User: The target is a DUF1330 domain-containing protein from Pseudomonadota.

Target sequence: MSKGYWIVRVSVTNPEGYPAYLQAAKPAFEKYGAHFVVRGGQYECMEGTARERNVVVEFADLATANACYQSPEYQAAKAVRQRHAEADFVIIEGA

Starting nanobody: EVQLQASGGGFVQPGGSLRLSCAASGALSSYQLMGWFRQAPGKEREFVSAIFGGNGNTHYYADSVKGRFTISRDNSKNTVYLQMNSLRAEDTATYYCAWVDFDTETDGFDYWGQGTQVTVSS

Co-folded model of the target and the binder:
Amino acid sequence: MSKGYWIVRVSVTNPEGYPAYLQAAKPAFEKYGAHFVVRGGQYECMEGTARERNVVVEFADLATANACYQSPEYQAAKAVRQRHAEADFVIIEGA
Amino acid sequence: EVQLQASGGGFVQPGGSLRLSCAASGALSSYQLMGWFRQAPGKEREFVSAIFGGNGNTHYYADSVKGRFTISRDNSKNTVYLQMNSLRAEDTATYYCAWVDFDTETDGFDYWGQGTQVTVSS
């Protein structure tokens, strides 16, 4: 059974407010069983361009990954994130 | 537990320079965002600068300090620095370092060092 993933590349525009997004998203992550595989770790941009914060979250399957994103809990957190960051946000099925 | 110690404050004339240090007593490799704040007597605490973690070089400055202050970090020493140049009387404040612990997913900058006093006076 293939896992579902969030692949999110983030540019933080307001560092004062960005941490509040992280806390606001926690109920959604707990409810949908989010497992952080990559969480803002050290990186190098080998080709192309990169944003400074890179996150990969694993879910049980693609449907669960989509459900977490669409949940009222995460949508509230998204509103906080969008005030303090720009992101490229992809939900994708794993191999 | 991680404890933060800010140091390097002092008295300086306008136009002078100071370098503040924020040393952490624990491992910082799991932390993603460290910052400097300041508070003058009778005023609200204000953001000064932040540096995003890892080996990245992304850093942020309040408009009032851009071009004069430079934030940097040395992960081998668990230390963040604030180089303050071209100091002005309005930079007089207690300066605090703080960080967000992404492992605990706090709702803001939750760990604060004791402040270090910077006084800019002729």
């Amino acid at each position: 059974m293939s896992k579902g993933y969030w692949i999110v590349r983030v540019s933080v525009t307001n560092p004062e407010g960005y941490p509040a997004y992280l806390q606001a998203a926690k109920p959604a992550f707990e409810k949908y069983g989010a497992h952080f595989v990559v969480r803002g770790g050290q990186y190098e941009c080998m080709e192309g361009t990169a944003r400074e914060r890179n996150v990969v979250v694993e879910f049980a399957d693609l449907a669960t990954a989509n459900a977490c994103y669409q949940s009222p809990e995460y949508q509230a957190a998204k509103a906080v994130r969008q005030r303090h960051a720009e992101a490229d946000f992809v939900i994708i099925e794993g191999a | 537990e991680v404890q933060l110690q800010a140091s390097g404050g002092g008295f300086v004339q306008p136009g002078g320079s100071l370098r503040l240090s924020c040393a952490a007593s624990g491992a910082l490799s799991s932390y993603q965002l460290m910052g400097w704040f300041r508070q003058a007597p009778g005023k609200e605490r204000e953001f000064v600068s932040a540096i995003f973690g890892g080996n990245g070089n992304t850093h942020y400055y309040a408009d009032s300090v851009k071009g004069r202050f430079t934030i940097s970090r040395d992960n081998s020493k668990n230390t963040v620095y604030l180089q303050m140049n071209s100091l002005r009387a309005e930079d007089t404040a207690t300066y605090y370092c703080a960080w967000v612990d992404f492992d605990t997913e706090t709702d803001g900058f939750d760990y604060w060092g004791q402040g270090t006093q910077v006084t800019v006076s002729s």

Model: Every structure and binding effect here is computed, with nothing measured in an assay.

User: Does L33Y/F52N in the binder raise binding?

Model: No, it lowers predicted binding, so the start remains the current lead. CDR1 gains an aromatic ring and CDR2 loses one, but neither design docks reliably enough to explain the drop.

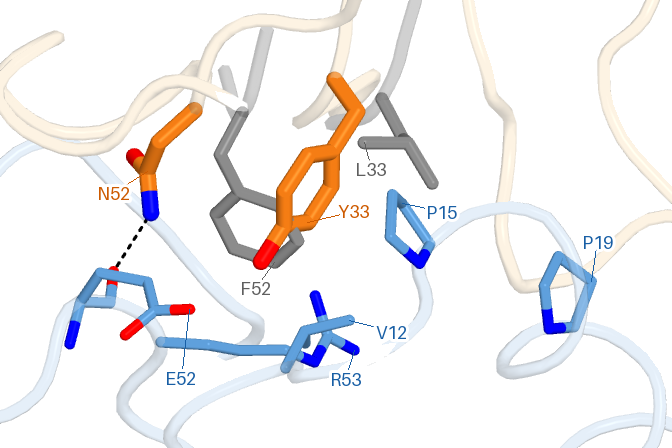
L33Y/F52N is shown near target Pro15, Pro19 and Glu52, with old side chains gray, new ones orange and target residues blue. Here and below, any dashes link polar atoms that lie close in one sampled model; the text follows the consensus of the predictions, so the two can differ.

User: What happens to affinity with N55L?

Model: Predicted affinity falls, and the swap is dropped. A polar CDR2 amide becomes hydrophobic, with no dependable pose to interpret.

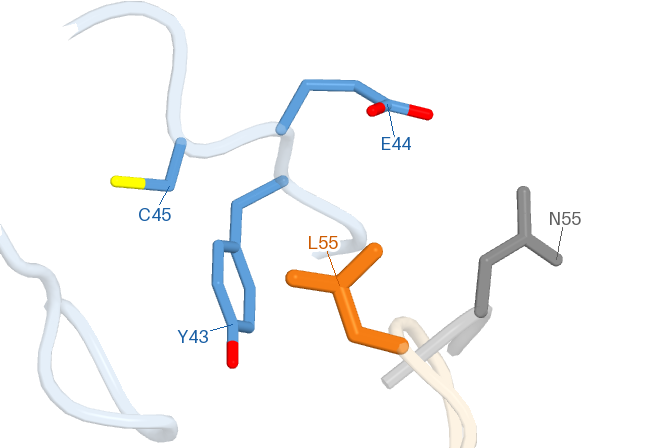
N55L is overlaid on the new pose near target Tyr43, Glu44 and Cys45.

User: Is G54H/F102V/G108A an improvement or a regression?

Model: A predicted regression. CDR2 and CDR3 each lose a flexible glycine, and CDR3 loses a ring, but their placement remains uncertain.

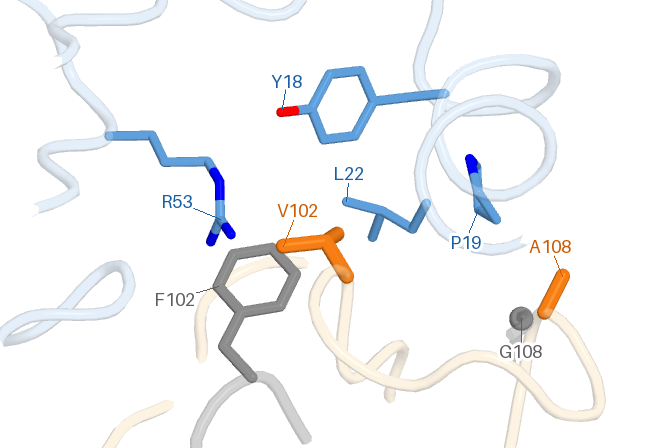
F102V/G108A is overlaid on the new pose near target Tyr18, Pro19 and Leu22.

User: Say whether G54H/E105D raises binding.

Model: It doesn't; modelled binding is about flat. Adding histidine to CDR2 and shortening a CDR3 acid leaves the pose unsettled, and the start stays.

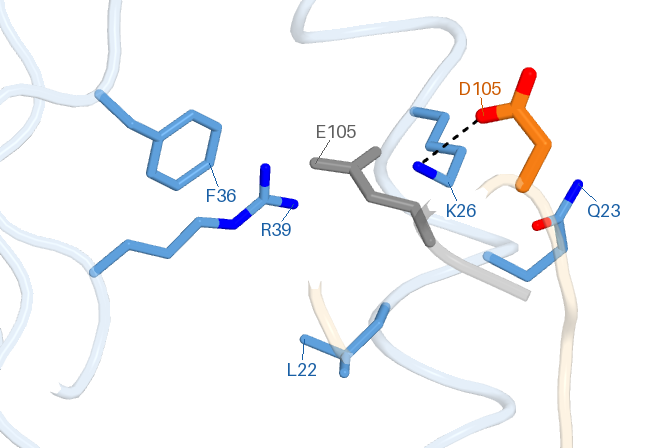
E105D is shown with target Lys26 and Arg39.

User: How does affinity respond to L33R/V100F?

Model: It is predicted to fall. CDR1 gains a positive charge and CDR3 a bulky ring, without trustworthy contacts to show why.

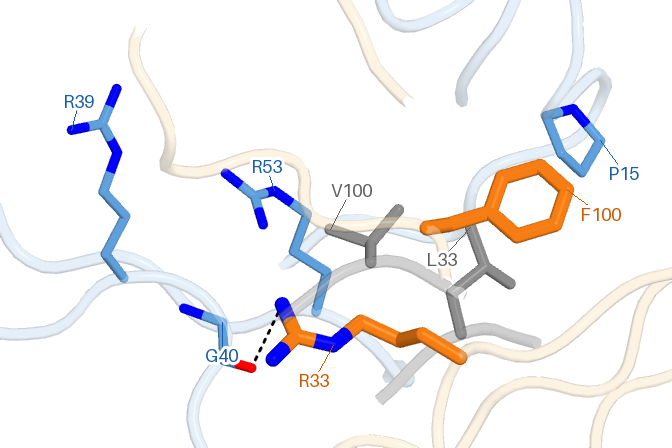
L33R/V100F is overlaid on the new pose near target Pro15, Arg39 and Arg53.

User: Is E105Y/F109W/D110Q a step forward or back?

Model: Forward, by prediction, and it becomes the current lead. A defined pose emerges, with CDR3's Tyr105 against target Lys26. Binder Trp109 touches target Glu16 and Pro19 and hydrogen-bonds to the Glu16 backbone, while binder Gln110 has no stable partner. Larger aromatic surfaces and fewer acids may suit this patch, though no swap is isolated.

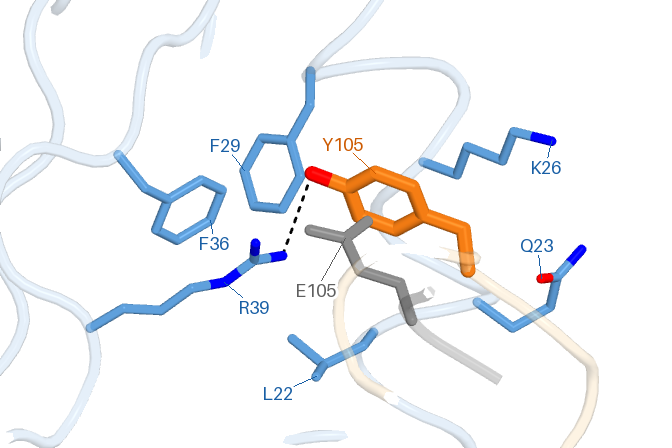
E105Y is shown with target Leu22, Lys26 and Phe29.

User: Does L33Y/F102L strengthen binding?

Model: It does in the prediction, and this design takes over. Binder Tyr33 keeps leucine's contact with target Pro19 and adds a hydrogen bond to the Pro15 backbone. Binder Leu102 retains target Leu22, but loses phenylalanine's packing against Arg53 and backbone bond to Arg39. The pose shifts and binder Tyr31 bonds to target Arg53, so the benefit may be distributed.

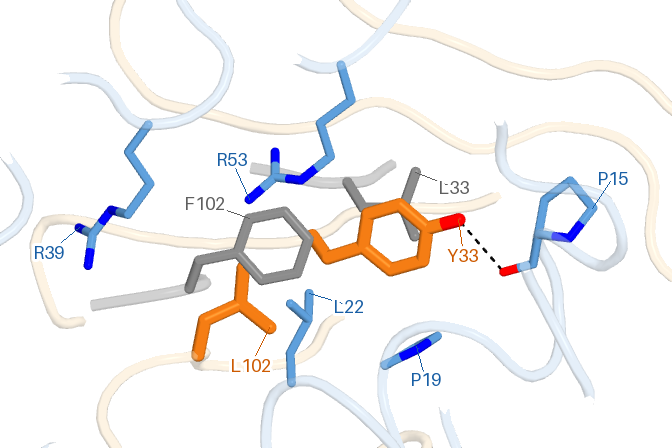
L33Y/F102L is shown with target Pro15, Pro19 and Leu22.

User: What does N55G/G56S/V100Y do to affinity?

Model: Computed affinity falls sharply, and the pose becomes uncertain. In the current lead, CDR2's Asn55 and Gly56 graze the target loop around Gly41, while binder Val100 rests on target Pro19. Tyrosine may be too bulky there, although the CDR2 swaps could also contribute.

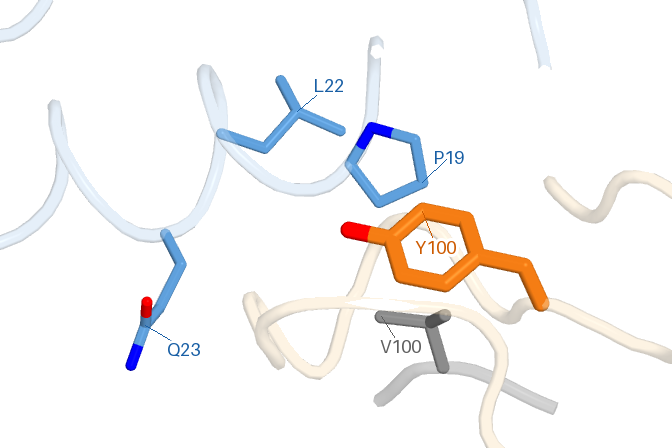
V100Y is shown with target Pro19, Leu22 and Gln23.

User: Is Y31W/T58K/V100M better or worse than the current lead?

Model: Far worse, as modelled. Binder Trp31 loses tyrosine's contacts with target Arg39 and Arg53. Binder Lys58 meets target Glu52, which threonine only brushed, and binder Met100 stays on target Pro19. The pose also moves, separating binder Tyr33 from target Pro15 and Pro19, so disrupted CDR1 contacts are a plausible cause.

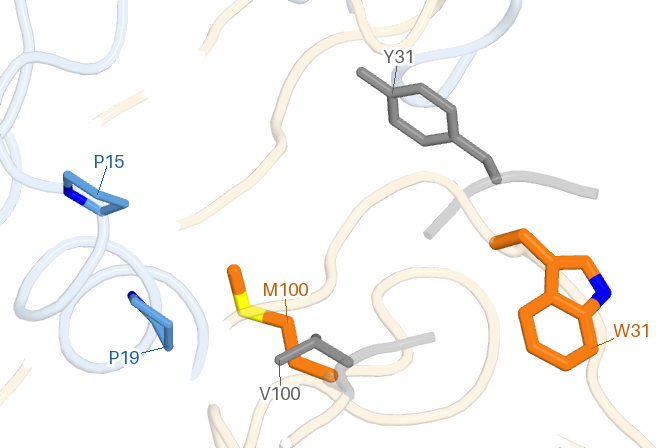
Y31W/V100M is overlaid on the new pose near target Pro15 and Pro19.

User: Say whether Y33V/G56S raises binding.

Model: No, predicted binding drops steeply, and no reliable pose remains. Valine cannot reproduce the side-chain hydrogen bond from binder Tyr33 to target Pro15. Serine might also crowd CDR2 where it skims target Gly40 to Gln42.

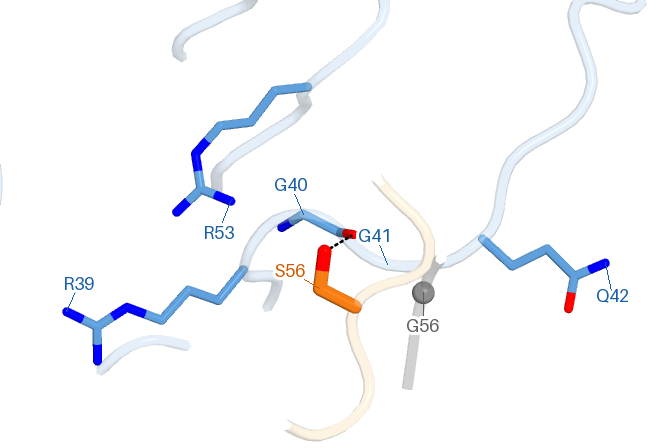
G56S is shown with target Gly40, Gly41 and Gln42.

User: What happens to affinity with Y33E alone?

Model: Expected affinity plunges, and the docking loses definition. Here the swap is isolated: a charged carboxylate probably substitutes poorly for a ring beside the nonpolar target Pro15 and Pro19. The current lead keeps Tyr33.

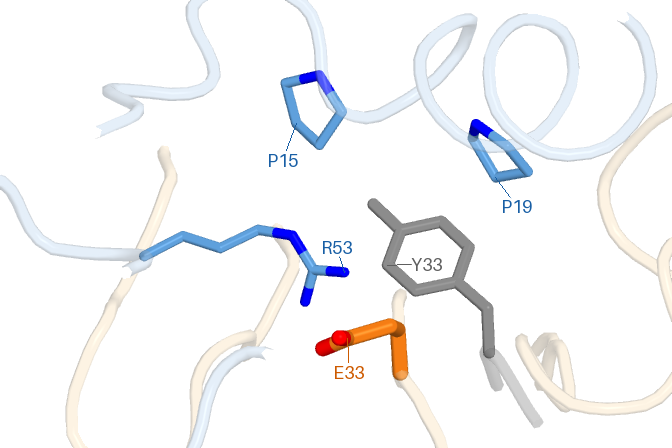
Y33E is shown with target Pro15, Pro19 and Arg53.

User: Is Y31F/D103R an improvement or a regression?

Model: A predicted improvement, and both swaps carry forward. Binder Phe31 gives up tyrosine's hydrogen bond to target Arg53 but extends from Arg39 across Gly40 and Gly41, whose lack of side chains may welcome a flat ring. Binder Arg103 lies against target Arg39 and bonds to it through its own backbone, whereas aspartate's backbone bonded to target Lys26. In the shifted pose, binder Tyr33 loses its hydrogen bond, so that bond appears dispensable.

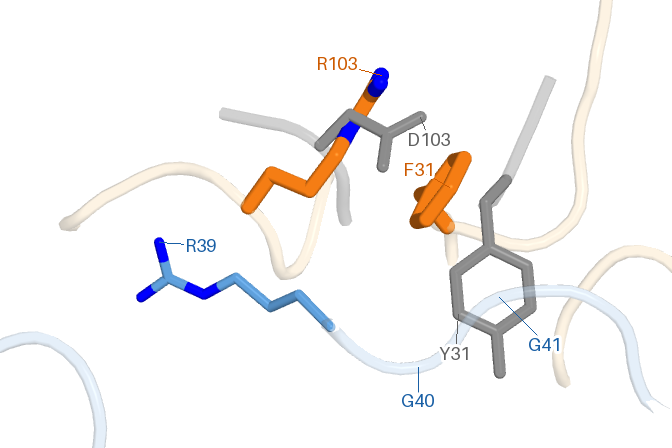
Y31F/D103R is overlaid on the new pose near target Arg39, Gly40 and Gly41.

User: Does Y105I increase binding?

Model: No, computed binding is much weaker. Binder Tyr105 now spans target Leu22, Gln23, Lys26 and Phe29 and hydrogen-bonds to Arg39. Isoleucine touches target Gln23, Lys26 and Arg39 but loses the rest, suggesting that tyrosine's reach and hydroxyl matter.

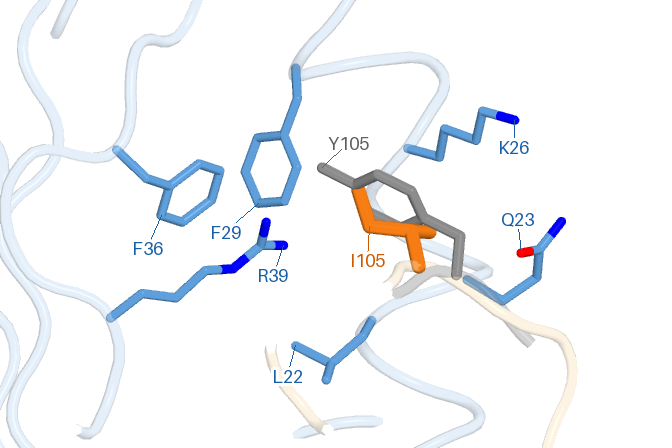
Y105I is shown with target Leu22, Lys26, Phe29 and Arg39.

User: How does affinity change with F52W/L102E?

Model: It falls heavily in the prediction. Binder Trp52 trades phenylalanine's contact with target Glu52 for Val12, Pro15, Tyr18 and Pro19. Binder Glu102 forms a salt bridge with target Arg53 and keeps Leu22, but loses leucine's contact with Tyr18. Burying a charge may cost more than the bridge returns, or tryptophan may fit poorly.

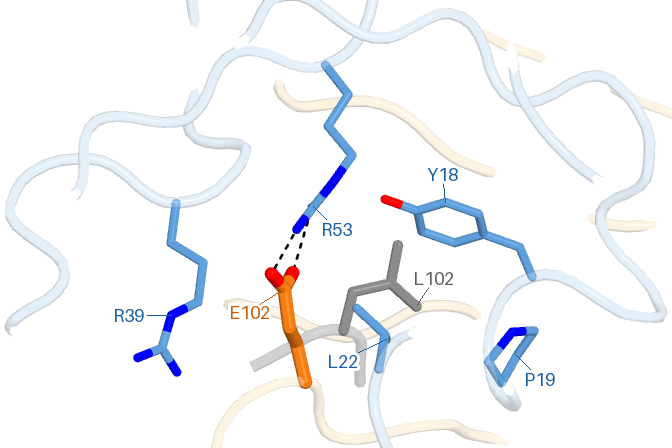
L102E is shown with target Tyr18, Leu22 and Arg53.

User: Is V100I/Y105L a gain or a loss?

Model: A large predicted loss. Binder Ile100 touches target Pro19 as valine did, but binder Leu105 loses target Gln23, Phe29 and the hydrogen bond to Arg39. Given Y105I, removing tyrosine is the likelier cause.

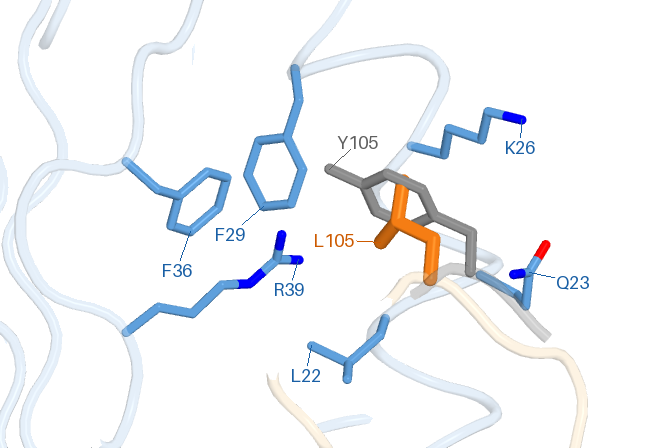
Y105L is shown with target Gln23, Phe29 and Arg39.

User: Say whether D107P raises binding.

Model: It does, as modelled, giving a new current lead. Aspartate only brushes target Ala20 and Gln23, and proline adds just a glancing touch on Pro19, so contacts explain little. Proline may stiffen CDR3 in a useful shape, or removing the charge may help.

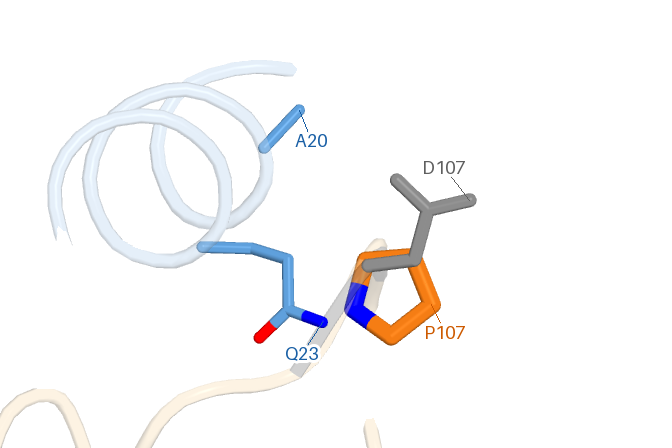
D107P is shown with target Ala20 and Gln23.

User: What happens to affinity when T106K is introduced?

Model: Predicted affinity drops sharply. Both threonine and lysine sit at the fringe of target Pro19 and Gln23. Neighboring binder Tyr105 loses target Gln23 while binder Pro107 gains it, hinting at a disturbed loop, but the contacts don't explain so large a fall.

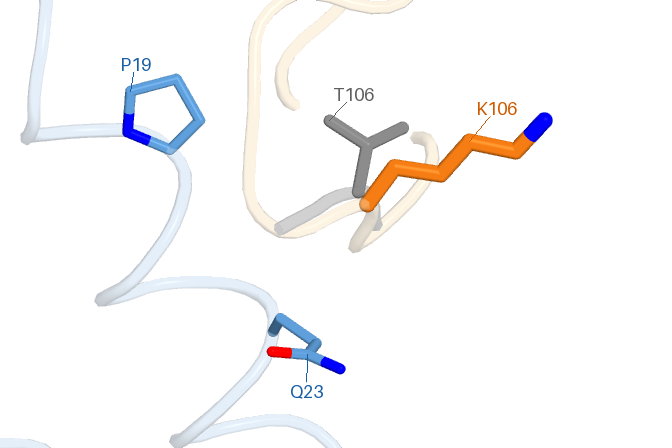
T106K is shown with target Pro19 and Gln23.

User: Is Y33L/R103D/T106K an improvement or a regression?

Model: A severe predicted regression. Binder Leu33 keeps target Pro15 but loses tyrosine's contact with Val12. Binder Asp103 keeps the backbone bond to target Arg39 and adds a salt bridge. Binder Lys106 remains peripheral, while Tyr105 beside it loses target Leu22. Since T106K is harmful alone, the other swaps cannot be judged separately.

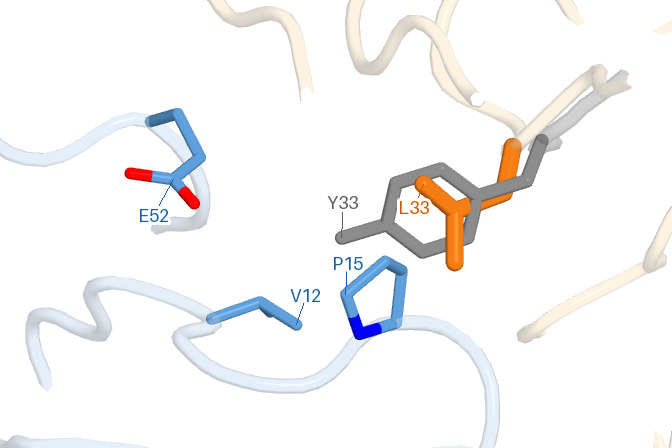
Y33L is shown with target Val12, Pro15 and Glu52.

User: Which design is best overall, and what does this target want?

Model: The design carrying Y31F/L33Y/F102L/D103R/E105Y/D107P/F109W/D110Q has a well-defined pose and far better predicted binding than the start.

Final sequence: EVQLQASGGGFVQPGGSLRLSCAASGALSSFQYMGWFRQAPGKEREFVSAIFGGNGNTHYYADSVKGRFTISRDNSKNTVYLQMNSLRAEDTATYYCAWVDLRTYTPGWQYWGQGTQVTVSS

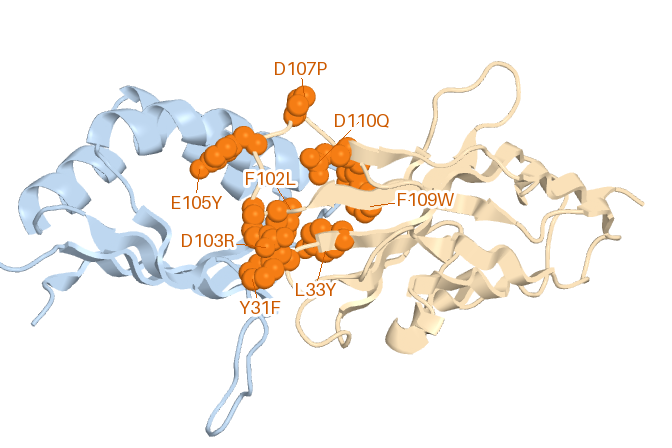
The final complex shows the target in pale blue and the binder in pale orange, with changed side chains as orange spheres.

The predictions favor aromatic and nonpolar coverage of the target's helix and neighboring loops. The clearest preferences are binder Tyr105, bridging the helix and target Arg39, and binder Tyr33, against target Val12 and Pro15. Combined swaps also support binder Phe31 on the target's Arg39 to Gly41 stretch, Leu102 on target Tyr18, Leu22 and Arg53, and Trp109 on target Pro15 and Glu16.

Around these, binder Arg103 supplies a backbone bond to target Arg39, and binder Asn55 bonds to the target's Tyr43 backbone. Framework Phe37, Phe47 and Tyr60 help cover the target's Val12 to Glu16 patch, though none is varied. At the edge of CDR3, the predictions favor Thr106 and Pro107.

They disfavor glutamate at binder position 33, branched aliphatic side chains at 105 and lysine at 106. Enlarging binder Val100 also looks risky, though it only occurs alongside other swaps. Designs that gain a salt bridge while shedding nonpolar contacts still fare worse in predicted binding.